Changing a nanobody's interface with translation initiation factor IF-1

The target is translation initiation factor IF-1: MPKDDSIEVEGTVMEPLPNAMFRVVLDNGHKVLAHISGKMRMHFIRILPGDKVKVELSPYDLTRGRITYRAK

The starting binder is a nanobody, numbered sequentially along its chain: EVQLVESGGGVVQPGGSLRLSCVASRINYRLLMVAWYRQTPGNQRDWLATIAITGQAAYADSVKGRFTVSRDNAKNTVYLQMNSLRPEDTALYYCRDLKYNYWGQGTLVTVSS

Computed backbone of the complex, before any changes:
Amino acid sequence: MPKDDSIEVEGTVMEPLPNAMFRVVLDNGHKVLAHISGKMRMHFIRILPGDKVKVELSPYDLTRGRITYRAK
Amino acid sequence: EVQLVESGGGVVQPGGSLRLSCVASRINYRLLMVAWYRQTPGNQRDWLATIAITGQAAYADSVKGRFTVSRDNAKNTVYLQMNSLRPEDTALYYCRDLKYNYWGQGTLVTVSS
């Protein structure tokens, strides 16, 4: 049930932050703090400023998200 | 096919206020996370505010302190209260459902003496 409420929004990575977090500006306009998904971490995906990403949001929290995909 | 429907636009004098409403075209489509935008001719849409299902909101710096986004979940309706309106707020205002990127057709706000 909670997974069905998740919202995917595209964004652009602005900067890395401590503890494998990233500041991302979403295409809807607001900024969030996002971590990479465990799957991406297991595949050693590196995230750099300027990268286009998909961010999974909960409709209950505007401030945090999970990066699930990096576009080239 | 869900469309969003904005309403509440109109003509107002500088310093005035308007409240916009946003609903879904289907009664059983629950709005989760909704954003407001505005657009002037020849320009891209500018993000104004986003509201989570809990009522938590984020705002663009250009409207902070003048605009307030809110929601009534029992009515499945999102509002944008616009205060201290200025001529530069004249635009077509849109709401957007972030779950599936449904948009409305917009409601026109004109701020003019």

All structures and binding effects described here come from computational prediction, and none has been measured.

The first design applies L32S/Q56F/A58V to the starting nanobody, which serves as the baseline. In CDR1, L32 packs against target D5. In CDR2, Q56 lies against target L62 and hydrogen-bonds to its backbone, while A58 grazes target H30 and L62. The result is a large predicted loss, with no reliable bound structure. Phenylalanine cannot make glutamine's hydrogen bond and serine offers less packing surface than leucine, but the changes cannot be judged separately.

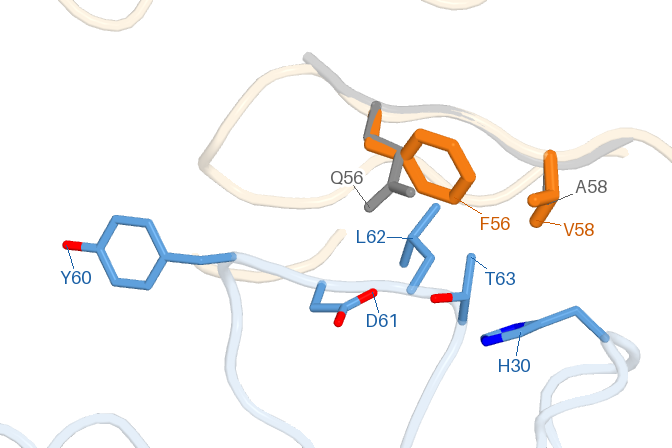
Q56F and A58V, overlaid on the baseline pose near target H30, Y60 and L62, with old side chains gray, new ones orange and target residues blue. Throughout, dashed lines are the polar contacts of just the one model drawn; the text goes by what most predictions agree on, which may be fewer bonds.

Next comes I53V in CDR2. Binder I53 rests on target P59 and Y60 and shares a backbone-to-backbone hydrogen bond with P59. Predicted binding is essentially unchanged, so the baseline stays. Valine keeps these interactions, suggesting that isoleucine's extra carbon adds little. Elsewhere, binder A52 picks up target Y60, and framework Y37 loses its packing on target N28.

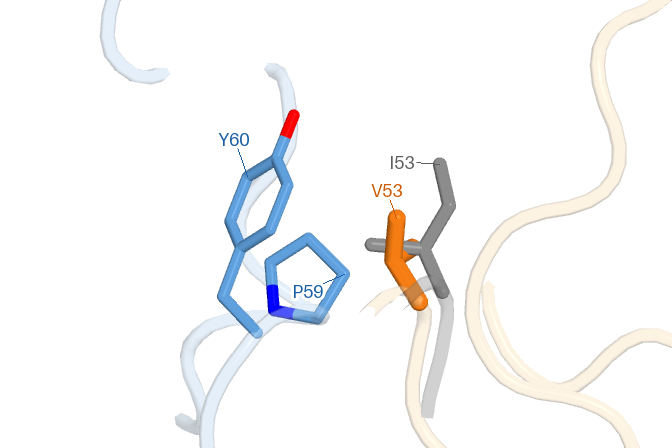
I53V beside target P59 and Y60.

M33F/A58L enlarges two binder side chains. M33, in CDR1, sits on a hydrophobic patch formed by target I7, L57, P59 and L62, while A58 only brushes target H30 and L62. This design is predicted to bind far worse and has no dependable pose. A rigid ring may fit less readily than flexible methionine in these surroundings, though leucine could also be responsible.

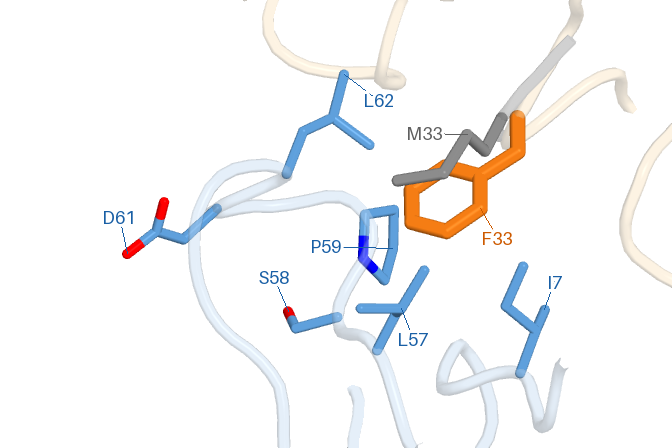
M33F among target I7, L57, P59 and L62.

T54S/L98T alters CDR2 and CDR3. Binder T54 packs against target Y60, and binder L98 against target N28. Predicted binding is much weaker, and the complex cannot be modelled with confidence. Both replacements remove nonpolar surface, which may loosen two separate parts of the interface at once.

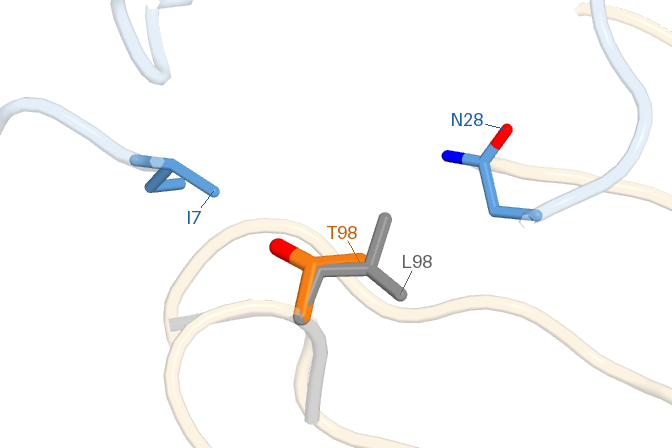
L98T, overlaid on the baseline pose near target I7 and N28.

M33F/A57T/A58L revisits the earlier pair and adds a CDR2 change. Binder M33 covers the hydrophobic patch, while A57 and A58 both skim target L62, with A58 also near H30. A large predicted loss follows, again without a trustworthy pose. Threonine at 57 does not rescue the pair.

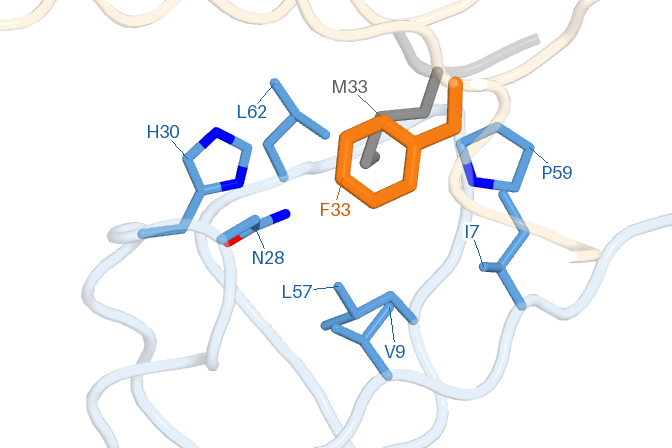
M33F with target I7, L57, P59 and L62.

A57T/A58L leaves methionine in place and replaces only the two binder alanines at the edge of target L62. It too is predicted to bind far worse, with no settled binding mode. The loss therefore does not require F33. The alanines' faint contacts do not explain it, and the starting nanobody remains the baseline.

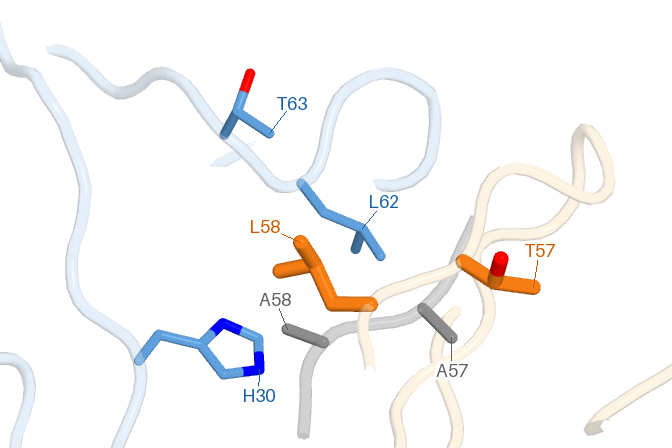
A57T and A58L near target H30, L62 and T63.

I53V/A58Q combines a change at binder I53, which lies on target P59 and Y60, with one at A58, on the fringe of target H30 and L62. This brings a predicted gain and becomes the baseline. V53 preserves the old contacts, while Q58 packs against H30 and L62 and hydrogen-bonds to the backbone of target K31. Binder T50 also gains a hydrogen bond to target N28. Since I53V alone is neutral, glutamine is the likelier source, probably because it reaches surface that alanine cannot.

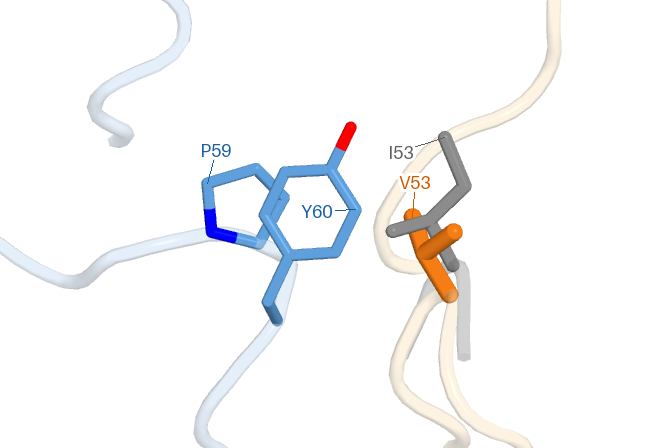
I53V next to target P59 and Y60.

On this baseline, L32F/A52T/V53I enlarges three binder residues. L32 now touches target D5 and P59, A52 touches Y60, and V53 holds P59 and Y60. Predicted binding is far weaker, with no credible pose. Isoleucine at 53 is tolerated in the starting design, so crowding by F32 or T52 near target P59 and Y60 seems more likely.

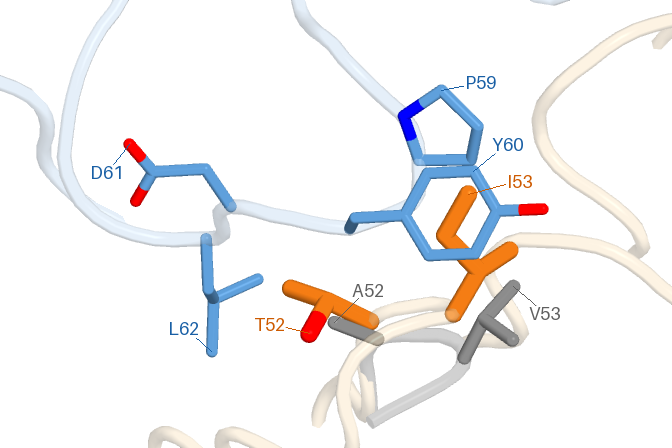
A52T and V53I, overlaid on the baseline pose near target P59, Y60 and L62.

M33F is then made alone. In the current baseline, binder M33 contacts target P59 and L62. The outcome is a large predicted loss, and no bound arrangement is convincing. Here the cost belongs to phenylalanine itself, which may not fit alongside the present neighbours, including binder L32.

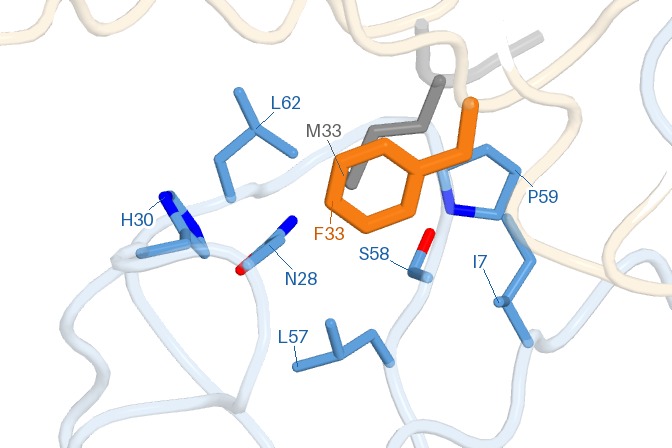
M33F amid target I7, L57, P59 and L62.

L32V/M33F/Q58L changes both CDR1 and CDR2. Binder L32 lies against target D5 and P59, M33 against P59 and L62, and Q58 against H30 and L62, with its hydrogen bond to K31. The design is predicted to bind better, and all three changes enter the baseline. F33 spreads across target I7, L57, S58, P59 and L62. V32 keeps only D5, and L58 retains the packing on H30 and L62 without the hydrogen bond.

The surrounding contacts shift too. Binder R30 forms a salt bridge with target D5, and T50 loses its bond to target N28. V53 lets go of target P59, while A52 now packs on that proline and T54 hydrogen-bonds to its backbone. Every earlier design with F33 has leucine at 32, so the smaller valine may make room for the ring to settle on the patch. That is an inference, because L32V is never tested alone.

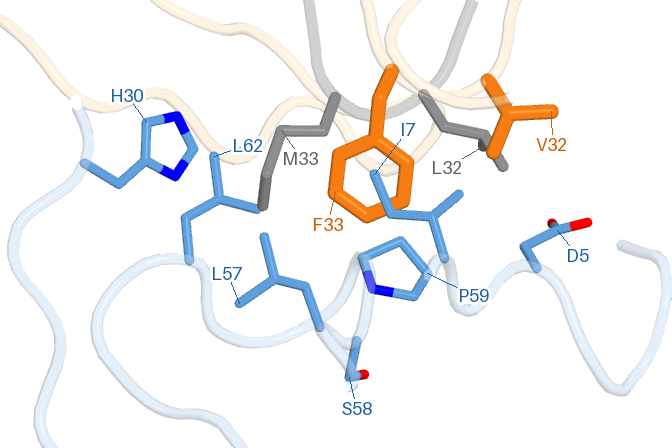
L32V and M33F facing target D5, I7, L57, P59 and L62.

R30L/F33S/L58Q replaces the binder arginine paired with target D5, the ring on the hydrophobic patch, and the leucine against target H30 and L62. It is predicted to bind far worse and yields no reliable complex. Glutamine has already served at 58, so losing the charge pair, the ring's packing or both is the more plausible cause.

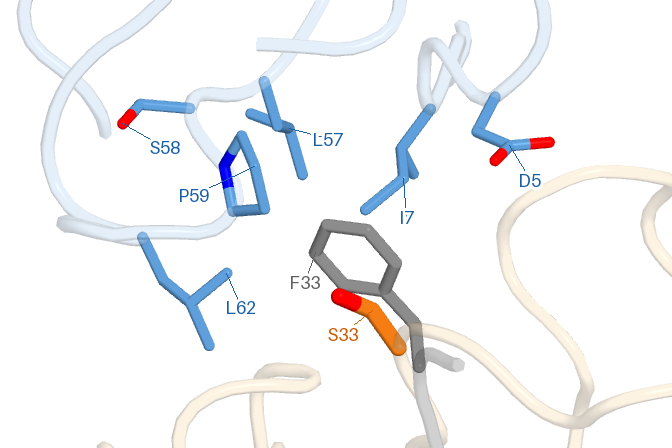
F33S opposite target I7, L57, P59 and L62.

In A57M/K99Y, binder A57 is only just in reach of target L62, and K99 in CDR3 packs against target I7. Predicted binding is much weaker, with the pose left uncertain. Both replacements add bulk, and tyrosine removes a positive charge near the target's acidic D4 and D5. Either effect could contribute.

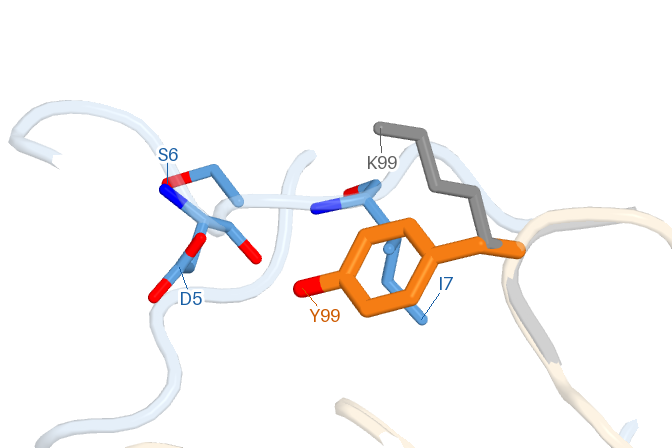
K99Y, overlaid on the baseline pose near target D5, S6 and I7.

A57T now appears alone, replacing the binder alanine that grazes target L62. It gives a predicted gain and is carried into the baseline. Threonine still makes only marginal contact with L62, so the contacts do not explain the improvement. The baseline now holds both T57 and L58, a pair that brings a large predicted loss in the starting nanobody. A change's effect can depend heavily on the rest of the sequence.

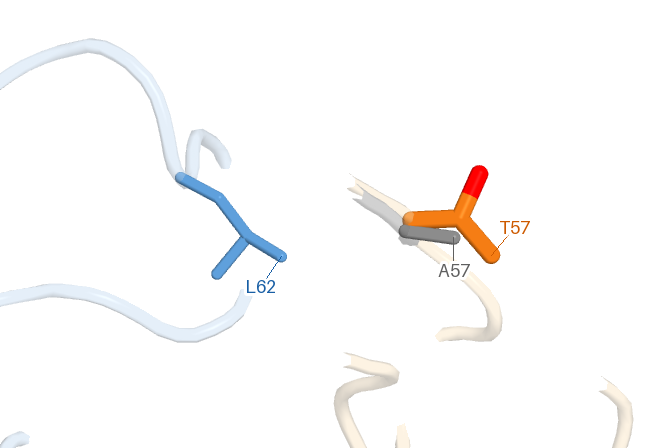
A57T beside target L62.

F33L/L58Y/L98S touches all three CDRs. Binder F33 covers the hydrophobic patch, L58 meets target H30 and L62, and L98 meets target N28. The design suffers a large predicted loss and lacks a dependable pose. Leucine may cover the patch less fully, and tyrosine may be too large at 58. This is also the second unfavorable design with a small polar residue at 98, although neither isolates that change.

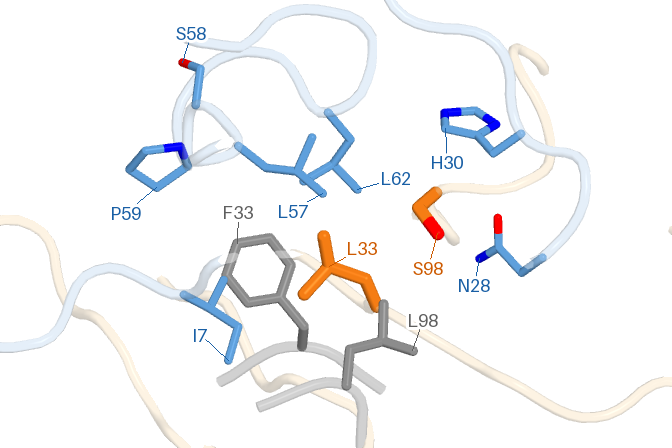
F33L and L98S with target I7, N28, L57, P59 and L62.

R30T/Q56M replaces binder R30, the salt-bridge partner of target D5, and Q56, which now packs against target Y60 and L62. Predicted binding is weaker, and the baseline stands. M56 keeps the packing, whereas T30 makes no lasting contact with the target. The missing salt bridge is the likelier cause, since threonine has neither arginine's reach nor its charge.

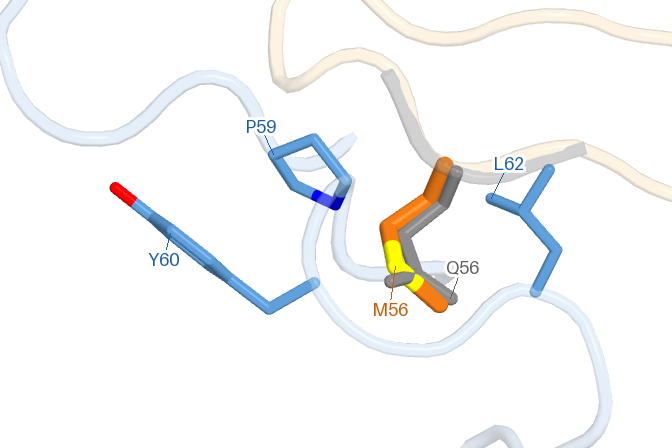
Q56M near target P59, Y60 and L62.

T54I/T57H/L58T alters three CDR2 residues. Binder T54 packs against target P59 and Y60 and hydrogen-bonds to the P59 backbone, T57 skims L62, and L58 lies against H30 and L62. This design is predicted to bind far worse, with no convincing bound structure. Isoleucine lacks a hydroxyl for hydrogen bonding and threonine at 58 has a shorter reach than leucine, though histidine may also play a part.

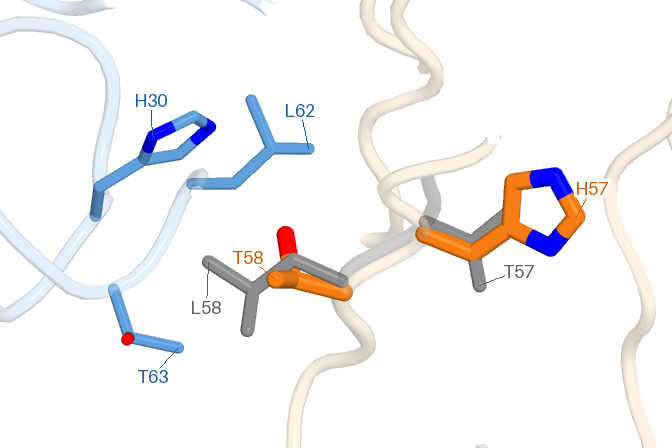
T57H and L58T, overlaid on the baseline pose near target H30, L62 and T63.

The best design overall carries L32V/M33F/I53V/A57T/A58L. It is predicted to bind far better than the starting nanobody, and its interface is modelled with confidence.

Its sequence is: EVQLVESGGGVVQPGGSLRLSCVASRINYRLVFVAWYRQTPGNQRDWLATIAVTGQTLYADSVKGRFTVSRDNAKNTVYLQMNSLRPEDTALYYCRDLKYNYWGQGTLVTVSS

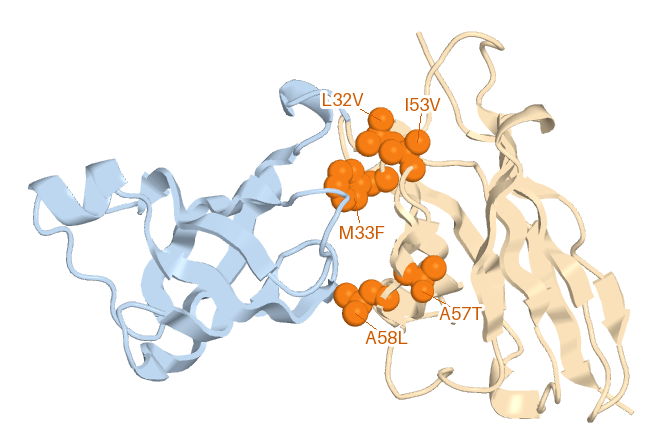
The whole final complex, with the target pale blue, the binder pale orange and side chains that differ from the start shown as orange spheres.

Against IF-1, the predictions favor a binder that covers the hydrophobic patch of target I7, L57, P59 and L62. Phenylalanine at binder position 33 does this well when accompanied by V32 and L58. Beside the patch, they favor a long, positively charged residue at 30 to pair with target D5, and a medium-sized side chain at 58, leucine or glutamine depending on context, to reach target H30 and L62.

In CDR2, the favored design keeps a small A52 on target P59, a hydrogen-bonding T54 at its backbone, and Q56 against Y60 and L62. Threonine is preferred to alanine at 57 in this setting, for reasons the contacts leave open. Binder Y37, W47, T50 and L98 hold the target's N28 to H30 stretch, and K99 rests on target I7.

The predictions argue against F33 with leucine still at 32. More tentatively, since these changes come only in combinations, they argue against removing the charge at 30, shrinking F33 or L98, replacing T54, and putting aromatic side chains at 32, 56, 57, 58 or 99.